The target is DNA ligase (ATP) from Micromonospora, possibly a single domain of it.

Target sequence: MGKFRARATTEAIIGGVTGSIRNPDTLLLGRFDRRGRLRYTGRTHPLTTHQRGELTRLLSPSRPTERGVVTHPWREPLPAAWSGQFDRPEPLPYVQVEPTVVAEIEVGTGYEDHRWRHRVRYVRPRPDLSVYDVPLIFNEAEDPSPTTRASPD

Starting minibinder: DLAREFARAAALGQPLLAERLLRQMIADAGSPEERARLERELERFRRFQRRIRREALRLADEMVEEGRLTPEQRDDVATMAEELRIAAERIDQ

Predicted structure:
Amino acid sequence: MGKFRARATTEAIIGGVTGSIRNPDTLLLGRFDRRGRLRYTGRTHPLTTHQRGELTRLLSPSRPTERGVVTHPWREPLPAAWSGQFDRPEPLPYVQVEPTVVAEIEVGTGYEDHRWRHRVRYVRPRPDLSVYDVPLIFNEAEDPSPTTRASPD
Amino acid sequence: DLAREFARAAALGQPLLAERLLRQMIADAGSPEERARLERELERFRRFQRRIRREALRLADEMVEEGRLTPEQRDDVATMAEELRIAAERIDQ
């Protein structure tokens, strides 16, 4: 067996893009918390040209409606504190998309305060999955500290 | 558009509004196929809300074990979760 253990993939909900919907640069990802609110969890590396082409037909801008009082759950621009990237002291401009598309992503080991510490790799869209089947997040205040965890198993 | 408002209400954690919007979409459905699809979506959304409530209670139980909540406070969480479930069932008049 010469194969090294592959990195695990998982799912997240696409809530926004940097760049534009027609030419997205990166994806802004979310998961539902235990109160049912869609929370920002991380950002992808830049997309390839092929990946951009796949996504443009699936994403829809989340624009205010003439009478809509229900808006996208995230702030625009994205607060700098949410990115977890201290080399970006400014809020991040992005385009909000309807949070209806699930992305398969490949993640590293860094996960803190319900967010991935590092950019994640977008793999492909998952139109076969509901956003409501994506793993939930934990509330930051309720996550165990690293010194109390490694999962007992 | 009702579908967009539903997706946003769900994403904002407003399950009663989201369910009301989805029931309106079901009432407005233009074909039996669309109605059936929307009814399956409503069932899926309700299953999701049950998962949310279950996870909230699991967390409350963990906090009791850690000494961060009293058992009485945990029972308050359970009461609130049940009240939300009942309110969601009464949306359809």

All structures here are computed, so every effect on binding is a prediction rather than a measurement.

The first candidate, A11K, is predicted to weaken binding greatly. In the parent, A11 on the binder's first helix nestles against target L38 and P73 and makes a backbone hydrogen bond with L38. With lysine, the model cannot place the binder reliably. Such a close approach probably leaves no room for a long, charged side chain.

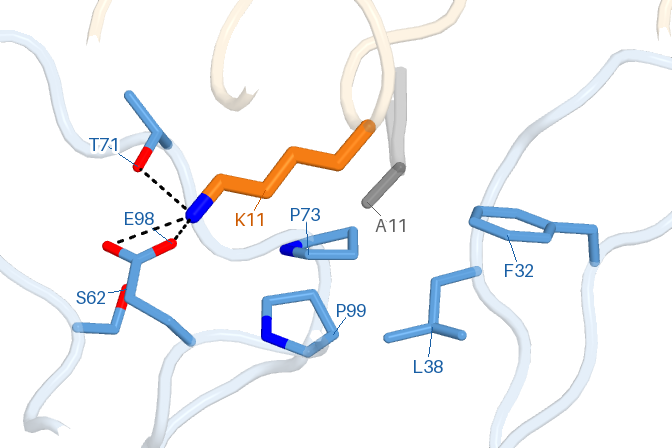
A11K near target L38 and P73, with the old side chain gray, the new one orange and target residues blue. The close-ups each come from a single predicted structure, whose polar contacts are dashed; the description keeps to bonds found in a majority of the models.

R4Y with L59F is computed to be highly unfavorable. R4, on the first helix, lies against target E98, while L59, on the third, meets target R34. The mutant has no dependable docked structure, so we cannot tell whether one new ring or both are responsible.

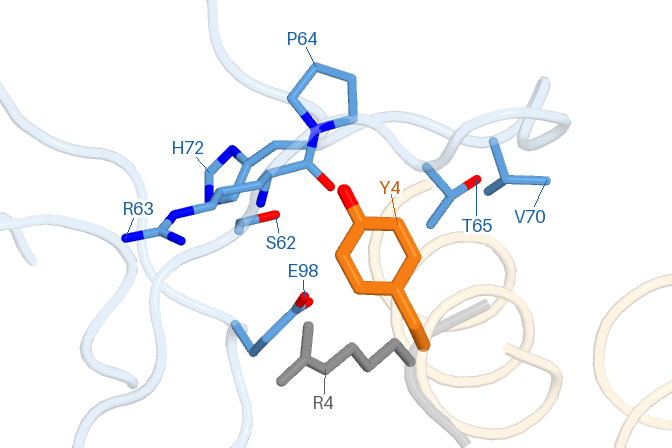
R4Y laid onto the parent's pose, near target R63, H72 and E98.

R4E alone makes the design less likely to bind, by the model. The glutamate still reaches target E98, but now puts one negative charge beside another. Repulsion is the likely cost.

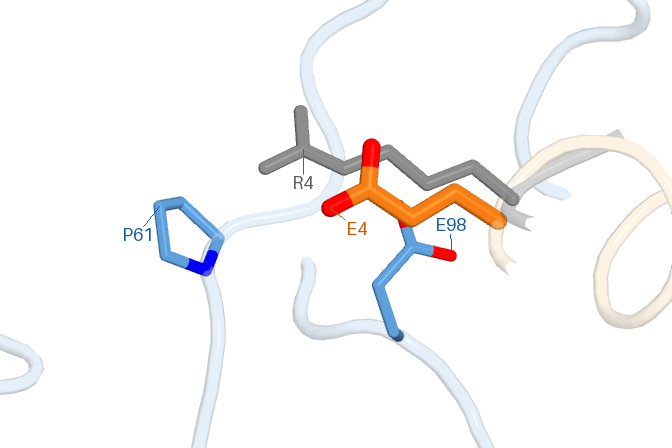
R4E with target P61 and E98.

Pairing L12I with E55Q leaves predicted binding essentially unchanged. Isoleucine keeps the first helix in contact with target V70 and P73, though the hydrogen bond from this position's backbone to target R37 goes. On the third helix, Q55 keeps target L136 but loses R34. Neither lost contact seems essential.

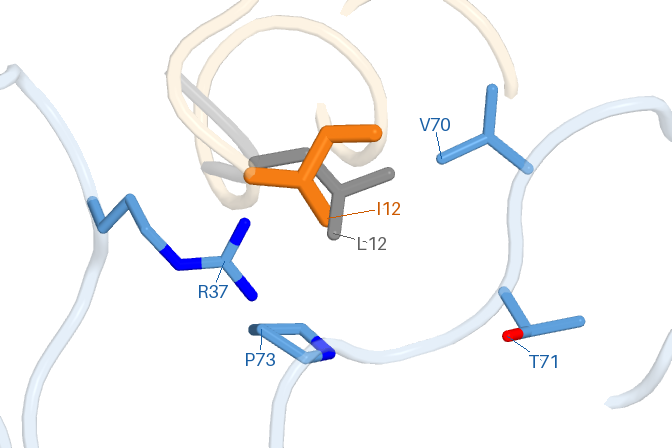
L12I among target R37, V70, T71 and P73.

A11Q, R44E and F48Q together are predicted to weaken binding severely, and no trustworthy complex emerges. In the parent's third helix, R44 touches target S130 and F48 rests against target F32 and Y132. Crowding at position 11 would fit the lysine result, but the three effects cannot be separated.

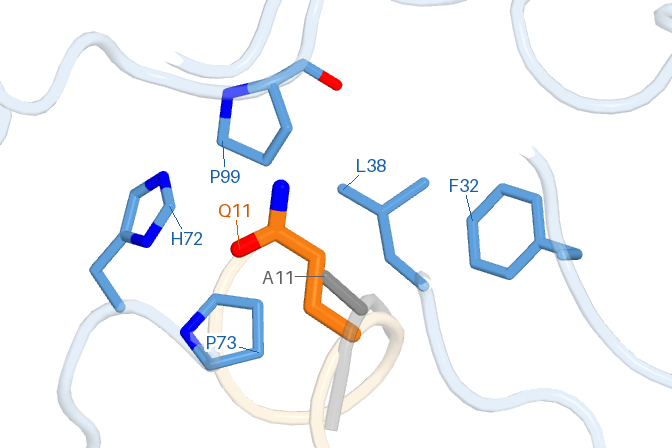
A11Q laid onto the parent's pose, near target F32, L38 and P73.

L12N is computed to be favorable and becomes the parent. Like leucine, asparagine sits against target V70 and P73. The backbone bond to target R37 disappears, and a hydrogen bond to the backbone of target T71 appears. Isoleucine lost the same bond without a replacement, so the gain plausibly comes from a compact amide finding a backbone partner.

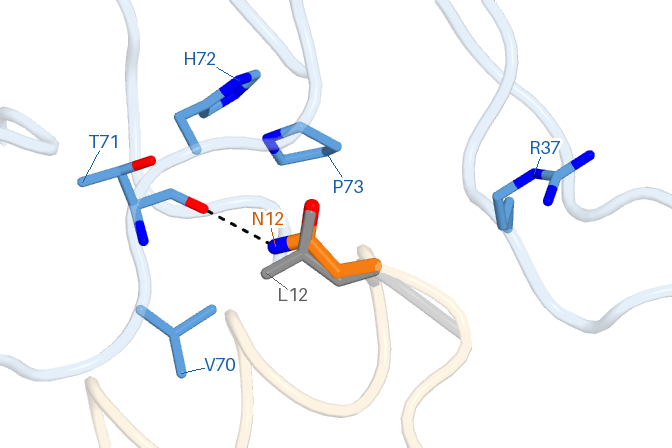
L12N beside target V70, T71 and P73.

A7V with Q14R is computed to be roughly neutral, so the parent stays. On the first helix, valine fills out toward target P99 and T100, which alanine only grazes. In the following loop, arginine brushes target V70 as lightly as glutamine does. The added contact brings no evident benefit.

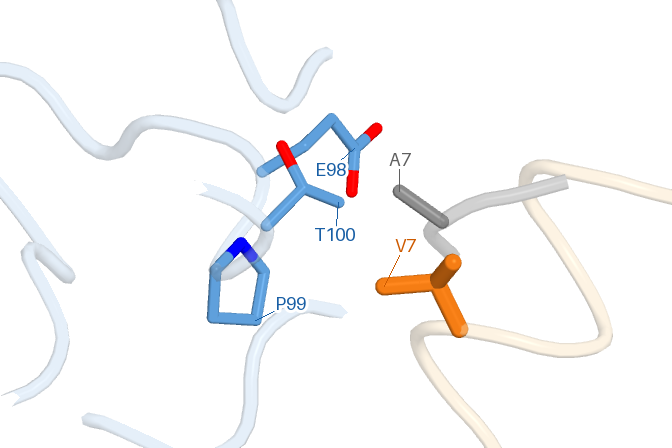
A7V with target E98, P99 and T100.

With F6L, A9L and R51P, the design is much less likely to bind, by the model, which finds no convincing placement. In the parent, F6 leans on target Y132, A9 skims target V70, and R51 touches target L136 while hydrogen bonding to the backbone of V134. Proline cannot donate that bond and tends to disrupt helices, making it a suspect in the third helix, though it is not tested alone.

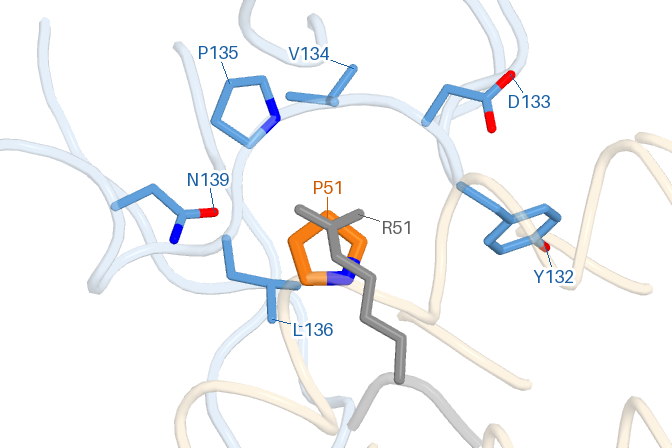
R51P laid onto the parent's pose, near target V134 and L136.

G13W is predicted to weaken binding sharply. G13, in the loop after the first helix, forms a backbone hydrogen bond with target G36. Tryptophan lies against target R35 and G36, but that bond is gone, as is the one from binder R8 to target S62. Binder E62 gains a salt bridge to target R34, while binder R58 brings a repelling charge near it. Glycine's small size and flexibility probably let the backbones meet.

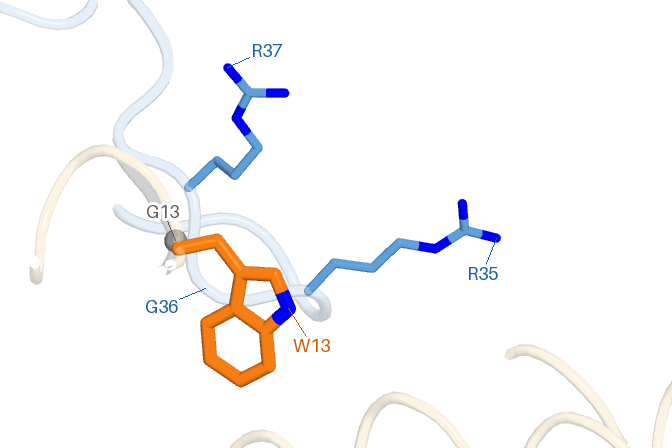
G13W with target R35, G36 and R37.

R44H makes little difference to predicted binding and is not kept. Histidine preserves the contact with target S130 and adds a hydrogen bond to target D133, while binder E41 picks up target S130 and Y132. The contacts do not explain why these additions bring no gain.

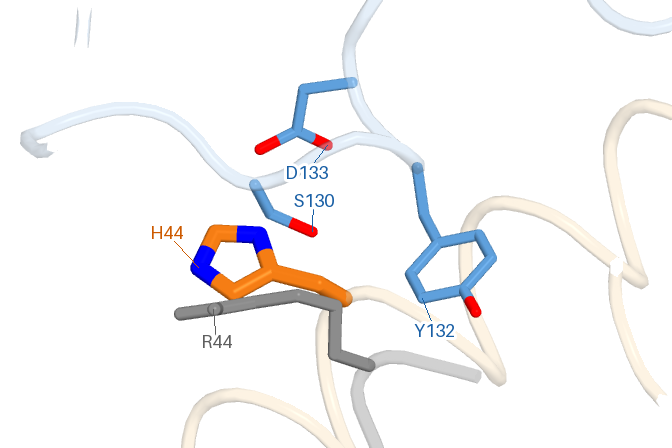
R44H with target S130, Y132 and D133.

E19R with F48H is predicted to strengthen binding, and both mutations carry forward. Position 19, on the second helix, has no consistent target partner before or after. H48 offers a smaller, more polar ring to the same target residues, F32 and Y132, and binder E41 now meets Y132 too. The gain could come from this local adjustment or from the more positive overall charge.

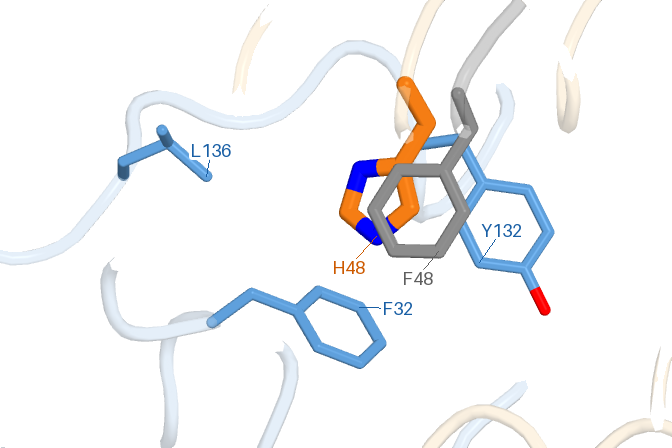
F48H with target F32, Y132 and L136.

Combining R8E and R44L is computed to be strongly unfavorable. From the first helix, R8 forms a salt bridge with target E98, hydrogen bonds to target S62 and the backbones of R63 and V70, and lies along V70 and T71. R44 only grazes target S130 and Y132 in this parent. Neither replacement holds a lasting contact, and the binder shifts position. An acid facing E98 may be repelled, although R44L could contribute.

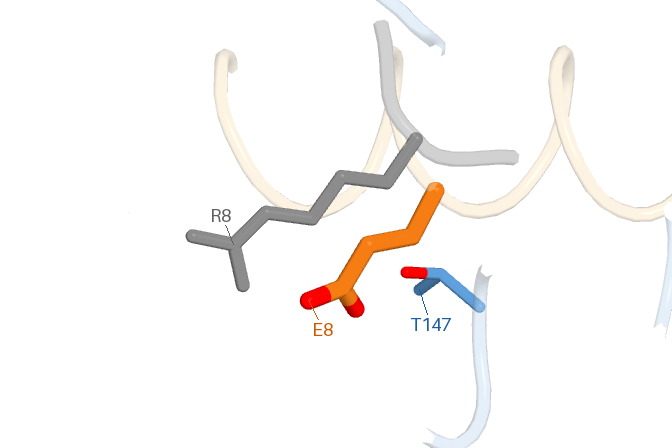
R8E with the parent binder laid onto the new pose, and target T147 shown.

N12W leaves the design far less likely to bind, by the model. Tryptophan retains the hydrogen bond to the target's T71 backbone, restores the bond to R37, and spreads over R37, V70, T71, H72 and P73. The contacts alone do not explain the drop, but since leucine, isoleucine and asparagine all fit, the ring may be too bulky.

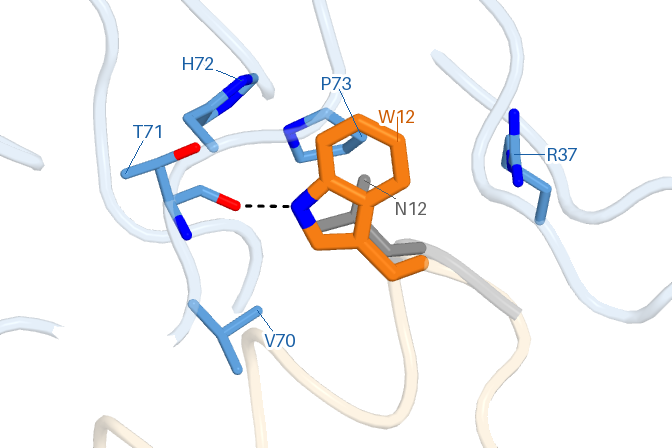
N12W among target R37, V70, T71, H72 and P73.

R8N with Q14H is predicted to bind about as well as the parent, which stays. Asparagine keeps contact with target V70 and T71 but gives up arginine's hydrogen bonds and salt bridge. H14 loses a faint contact with V70, and binder R4 settles against the like-charged target R63. R8's polar network therefore looks dispensable here, and its loss is probably not the whole reason R8E with R44L fares badly.

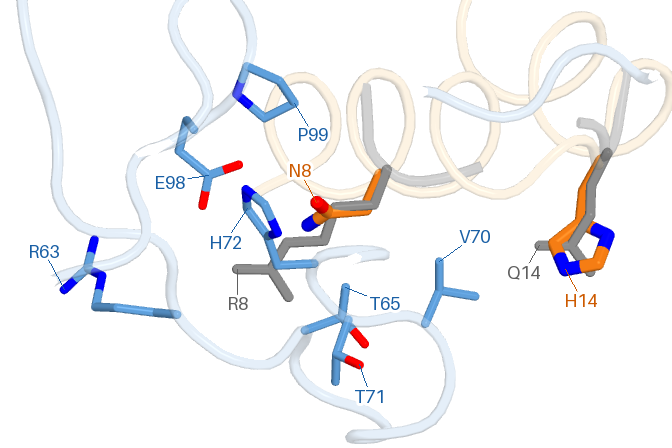
R8N and Q14H near target R63, V70, T71 and E98.

E5F, F6A and M63A together are computed to be favorable, and all three are kept. On the first helix, position 5 trades a hydrogen bond to target T65 for a ring against target G68, whose lack of a side chain leaves room. A6 retains only a light touch on target Y132. On the third helix, A63 gives up methionine's contact with target P144, L59 gains target F138, and R51 loses target L136. No single mutation can be credited, but the ring at position 6 is evidently expendable in this combination.

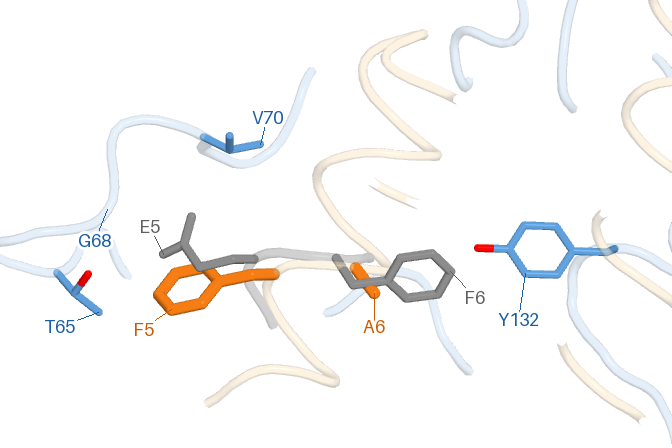
E5F and F6A with target T65, G68, V70 and Y132.

This is the best design of the run. It carries E5F, F6A, L12N, E19R, F48H and M63A, has a confidently modeled interface, and is much more likely to bind than the starting design, by the model.

Final sequence: DLARFAARAAANGQPLLARRLLRQMIADAGSPEERARLERELERFRRHQRRIRREALRLADEAVEEGRLTPEQRDDVATMAEELRIAAERIDQ

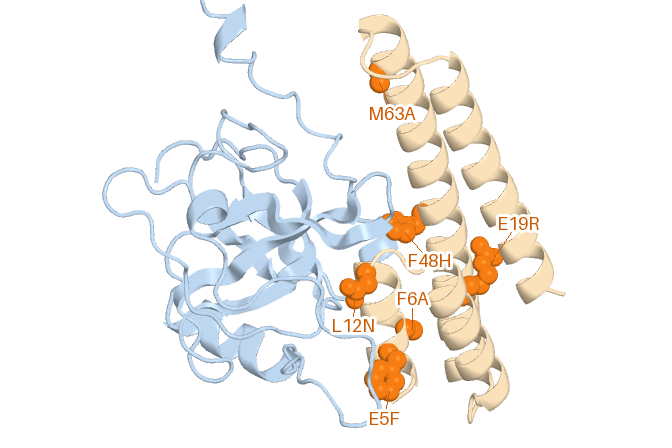
The final complex, with the target pale blue, the binder pale orange and side chains that differ from the start as orange spheres.

The predictions favor a close fit at the end of the binder's first helix. Alanine at 11 and glycine at 13 make backbone bonds with target L38 and G36, and asparagine at 12 reaches the backbone of target T71. Earlier in that helix, arginines at 4 and 8 suit the acidic target E98, although asparagine at 8 is tolerated alongside Q14H.

Along the third helix, the predictions favor surrounding target Y132 with binder E41, F45 and a ring at 48, helped by A10 from the first helix. Arginine or histidine serves at 44, R51 supplies hydrogen bonds to the target backbone, and binder I52, E55 and L59 cover target R34, L136 and F138.

They argue against long side chains at 11, tryptophan at 12 or 13, acids facing target E98 and, less certainly, proline at 51. Extra contacts alone are a poor guide on this target, where fit appears to matter more.